User: The target is the NTP transferase domain-containing protein from Aminipila.

Target sequence: MKNRINMILLAAGNSRRFGSNKLLTEYNGKLLYQYTFDIVAKVSQWLTNNKVDYSIYTVSQYKEILIQAEKNNYAAIENHKPEQGIAYSIKLGIESHSDFTQNTAALTPYEREKYLFFVCDQPLLRSESVIDLISVYLNSDKSMGCLSYKNRMGNPCIFDDECIPDLLKLKGDKGGKKIILQNQSNTLTVQVEDEKELFDVDDIADFKKLHEFGRKNSPTK

Starting binder sequence: MKLSESQRQQLLHAFAELKRELMRLWRAWGGSTEEEARRFESTPEYKRAVRRYLRRRARIIAQ

Advisor: All structures and effects on binding described here come from computational prediction, not from experiment.

User: What does E41M do to the binder in the first round?

Advisor: Predicted affinity rises, making this the current lead. In binder helix 2, E41 hydrogen-bonds to target T108 and rests against T108 and P109. Methionine gives up the bond but extends the packing to A106 and L107, while binder Y46 gains a hydrogen bond to the L107 backbone. A flexible, nonpolar side chain seems to suit this largely hydrophobic target loop.

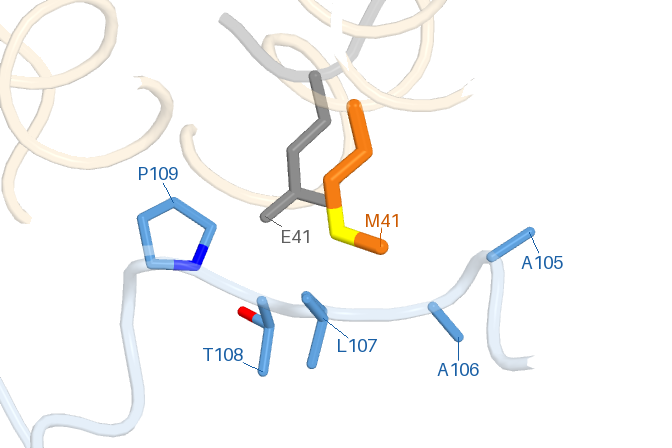
E41M beside target residues A105 to P109, with the old side chain gray, the new one orange and the target blue. Here and below, any dashes link polar atoms that lie close in one sampled model; the text goes by what most predictions agree on, which may be fewer bonds.

User: What about L3G/L18M/V50T?

Advisor: This is expected to reduce affinity, so it is dropped. Glycine loses L3's faint contact with target T101, M18 meets target L107 as leucine does, and position 50 has no lasting target contact either way. Such small differences do not explain the decline.

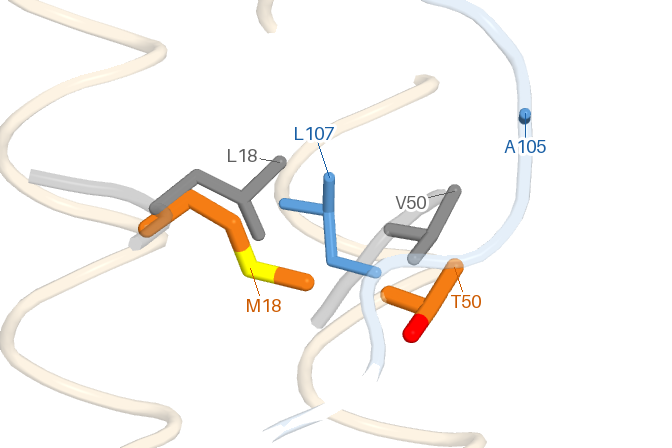
L18M and V50T with target A105 and L107.

User: And R8K/F15Y/R20A, all in helix 1?

Advisor: Predicted affinity falls, and the current lead stays. K8 loses arginine's salt bridge to target E95 and only grazes F100. Y15 keeps target L107 but loses F100 and T104. A20 still touches the target but cannot form R20's salt bridge to D166 or its hydrogen bond to the E162 backbone. Any of these losses could outweigh binder Q9's added hydrogen bond to E95.

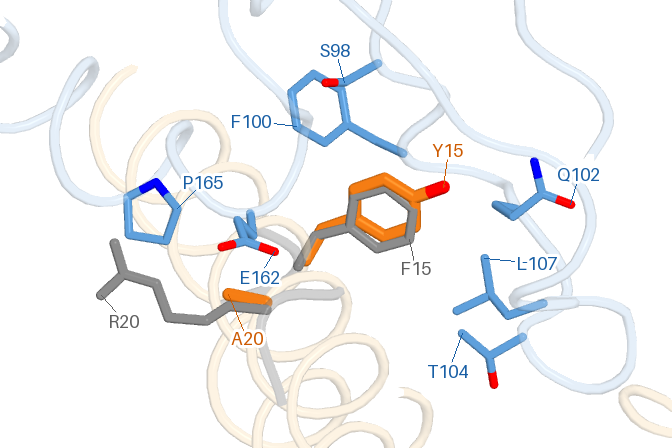
F15Y and R20A among target residues including F100, L107, E162 and P165.

User: How does L18K/M23F/R57K fare?

Advisor: It is predicted to destabilize the complex and is set aside. K18 still lies against target L107, F23 adds target M1 to its R112 contact, and K57 keeps the hydrogen bond to the target's T101 backbone. Elsewhere, contacts shift both ways, and binder R27 loses its salt bridge to E162. That loss, or a charge beside nonpolar L107, may be costly, but neither is tested alone.

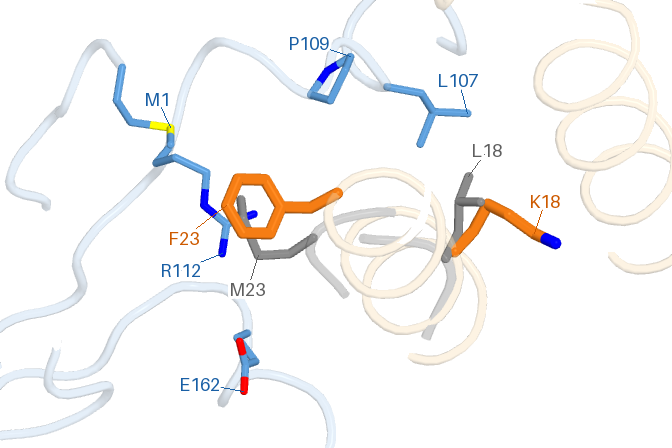
M23F and L18K with target M1, L107, P109, R112 and E162.

User: What happens with W26F?

Advisor: Predicted affinity is about the same, so W26 stays. Either ring packs against target P109, suggesting that the smaller aromatic is enough to cover the proline.

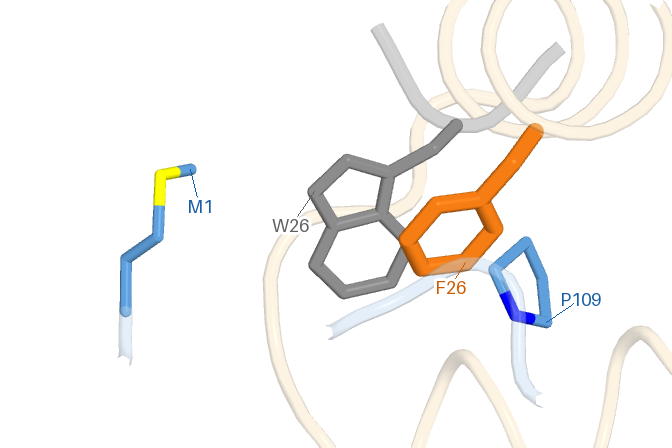
W26F with target M1 and P109.

User: And L3F, in the binder's opening loop?

Advisor: No real change in affinity is expected, and L3 remains. Phenylalanine sits more fully against target T101 than leucine does, but this contact appears to count for little.

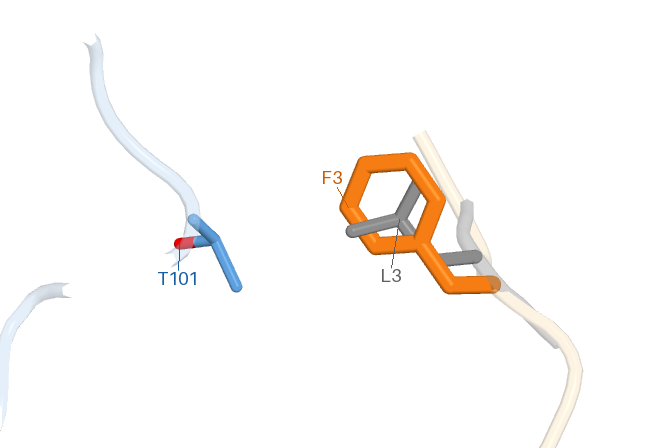
L3F beside target T101.

User: What does M23I do?

Advisor: It is predicted to stabilize the complex and joins the current lead. M23, in helix 1, packs against target R112, while isoleucine also reaches D161 and E162. Its branched, less flexible side chain may fit more snugly against the nonpolar portions of these charged residues.

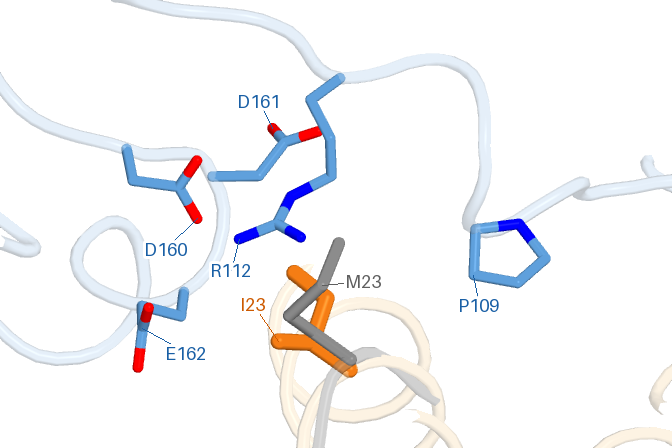
M23I with target P109, R112, D160, D161 and E162.

User: How about Q9W/F15H/R57F?

Advisor: The combination is expected to enhance affinity, and all three replacements are carried forward. W9 loses glutamine's hydrogen bond to target K91 but still packs against it. H15 retains phenylalanine's contacts with target F100 and L107. In helix 3, F57 trades arginine's hydrogen bonds to the target's F100 and T101 backbone for packing along T101, Q102 and N103. Binder E5 also gains a salt bridge to K81, and binder K19 a hydrogen bond to the E111 backbone, though some packing elsewhere is lost. Broader aromatic contact may help, but no single replacement can take the credit.

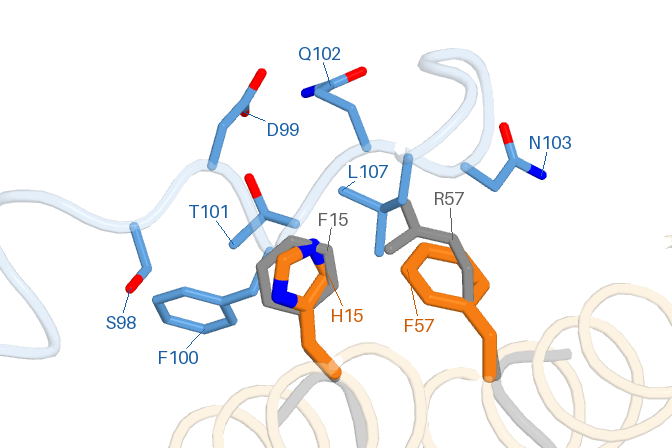
R57F and F15H with target residues S98 to N103 and L107.

User: What is the effect of H13Q?

Advisor: Predicted affinity holds steady, so H13 is kept. Histidine only brushes target P165, L168 and K169, and glutamine brushes the latter two, as befits a position at the rim of the interface.

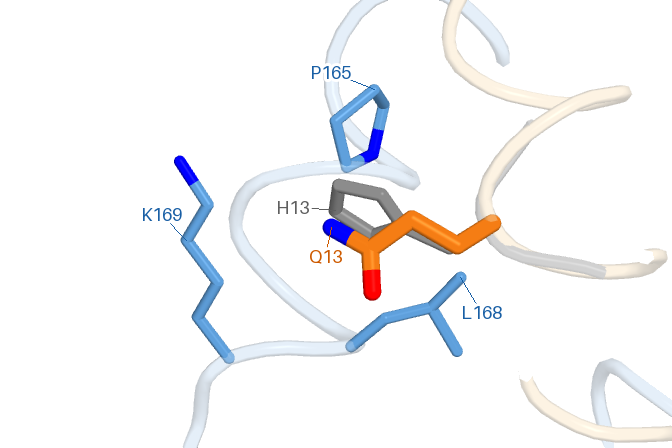
H13Q near target P165, L168 and K169.

User: And W26I/R27Y/Y46V?

Advisor: Predicted affinity falls sharply, with no reliable binding arrangement found, and the variant is discarded. In the current lead, W26 covers target P109, R27 pairs with target E162 despite lying near positive R112, and Y46 hydrogen-bonds to the target's L107 backbone. The replacements remove the ring, the charge and the hydroxyl, respectively. Together those losses could explain the result, but the new contacts are unknown.

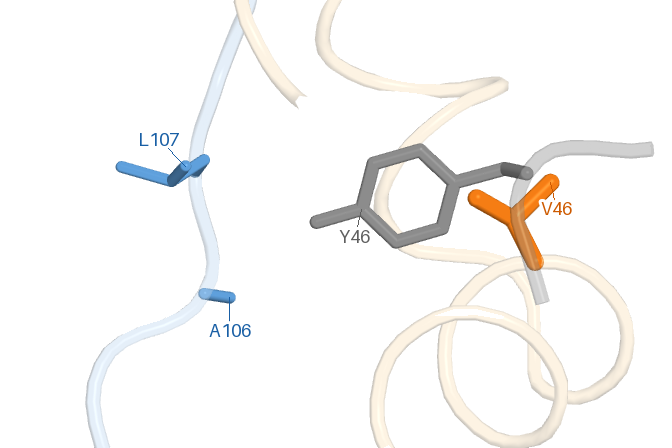
Y46V overlaid on the earlier design's pose, with target A106 and L107.

User: What about R8Q/L12A/L54E?

Advisor: These replacements are expected to reduce affinity and are not kept. Neutral Q8 cannot form the salt bridge to target E95 and loses contact with F100. L12 nestles among target I94, E95, F100 and L168, whereas alanine reaches only F100. Position 54 stays marginal, near target N103. The lost charge pair and the underfilled hydrophobic patch are both plausible causes.

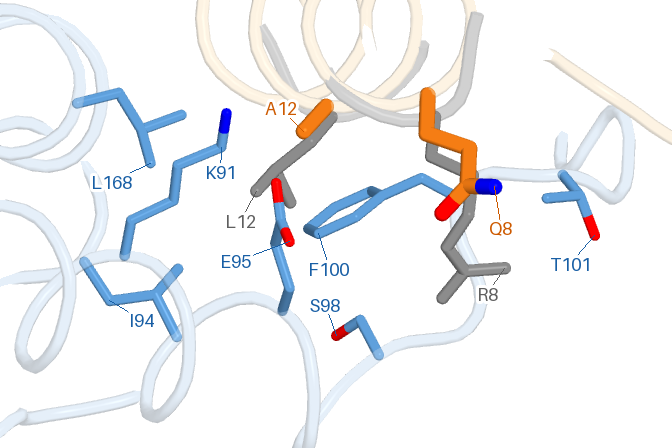
L12A and R8Q among target residues including I94, E95, F100 and L168.

User: What does R20D do?

Advisor: It is predicted to destabilize the complex severely, so R20 stays. Aspartate still touches target P165, but it loses the D166 salt bridge and the hydrogen bond to the E162 backbone, and it puts a negative charge near E162. Binder E17 and K19 also lose some packing. As a lone replacement, it suggests that this acidic target helix favors a long, positively charged partner.

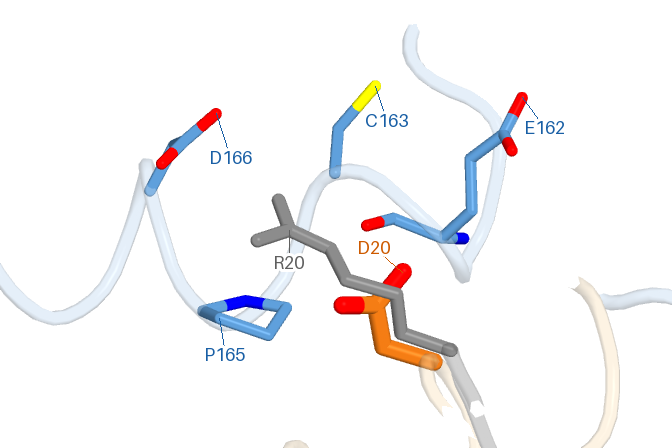
R20D with target E162, C163, P165 and D166.

User: How does H15F/R20T/T33F turn out?

Advisor: A large fall in affinity is predicted, and the current lead is unchanged. The binder cannot be placed with confidence, so only the old contacts are known. H15 lies against target F100 and L107, as phenylalanine does in earlier leads, and T33, in a binder loop, only skims target Y110. Threonine is too short and uncharged to replace R20 at target E162 and D166, making it the likeliest cause, though it is not isolated.

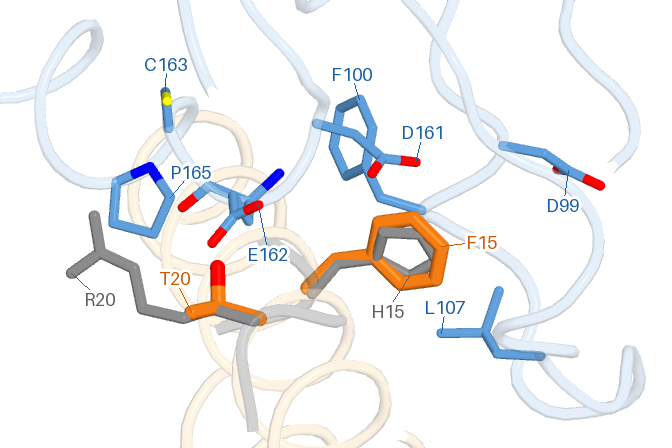
R20T and H15F overlaid on the earlier design's pose, with target residues including F100, L107, E162 and P165.

User: And F40W, in helix 2?

Advisor: Expected affinity barely moves, and F40 is retained. Both rings lie against target P109, and the larger one finds no new partner.

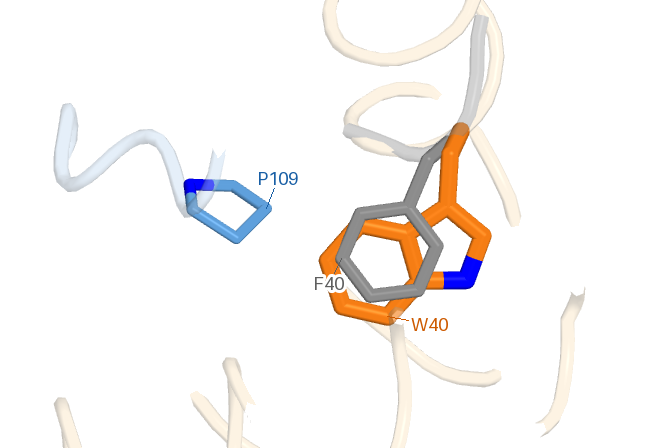
F40W beside target P109.

User: What about L11M?

Advisor: The modelled complex is about as stable as before, so L11 remains. Methionine preserves leucine's contact with target F100 and also reaches T101, without evident benefit.

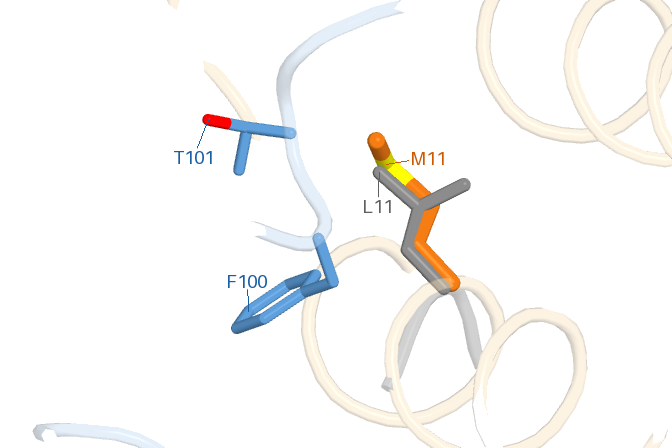
L11M with target F100 and T101.

User: What does E34Q change?

Advisor: Predicted affinity is essentially unchanged, and E34 is kept. Glutamine preserves the packing against target Y110 and removes a negative charge near target E111. Any repulsion there seems weak, perhaps because water screens it.

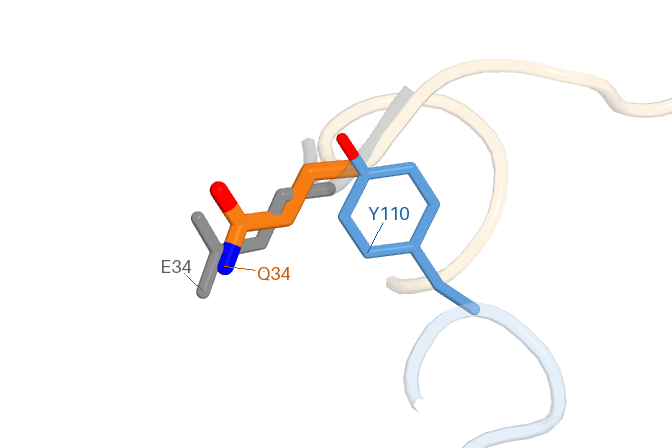
E34Q beside target Y110.

User: Which design is best overall?

Advisor: It is the lead from round eight, carrying Q9W/F15H/M23I/E41M/R57F. Its predicted affinity is far above that of the starting binder, and its interface is modelled with confidence.

Final binder sequence: MKLSESQRWQLLHAHAELKRELIRLWRAWGGSTEEEARRFMSTPEYKRAVRRYLRRFARIIAQ

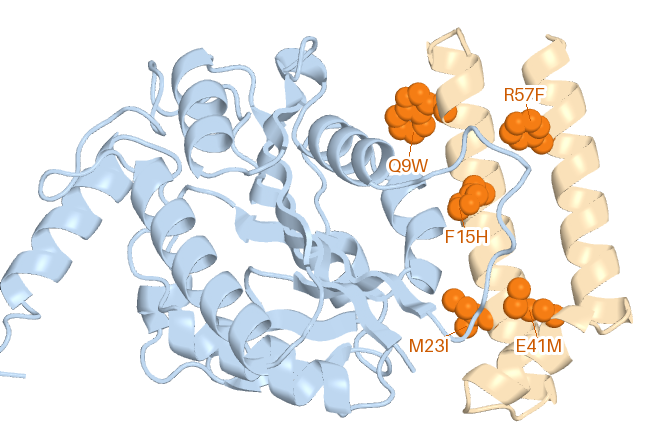
The whole final complex, with the target pale blue, the binder pale orange and side chains that differ from the start as orange spheres.

User: What does this target want from a binder?

Advisor: The predictions favor nonpolar cover along the target loop from F100 to Y110, with complementary charges on the neighboring helices. Binder L11, L12 and H15 surround target F100, L18 and L22 meet L107, and either phenylalanine or tryptophan at 26 or 40 covers P109. Methionine at 41 and isoleucine at 23 each raise predicted affinity alone, while W9, H15 and F57 are supported only as a set.

Among the polar contacts, the strongest case is for arginine at 20, facing target E162 and D166. Binder R8 with E95, R27 with E162 and Y46 with the L107 backbone also look worth preserving, as does a bulky hydrophobic side chain at 12, although that evidence comes from combined replacements. The predictions argue against an acidic or short residue at 20 and against stripping several of these contacts together, and they show little to gain from the replacements tried at 3, 11, 13 and 34.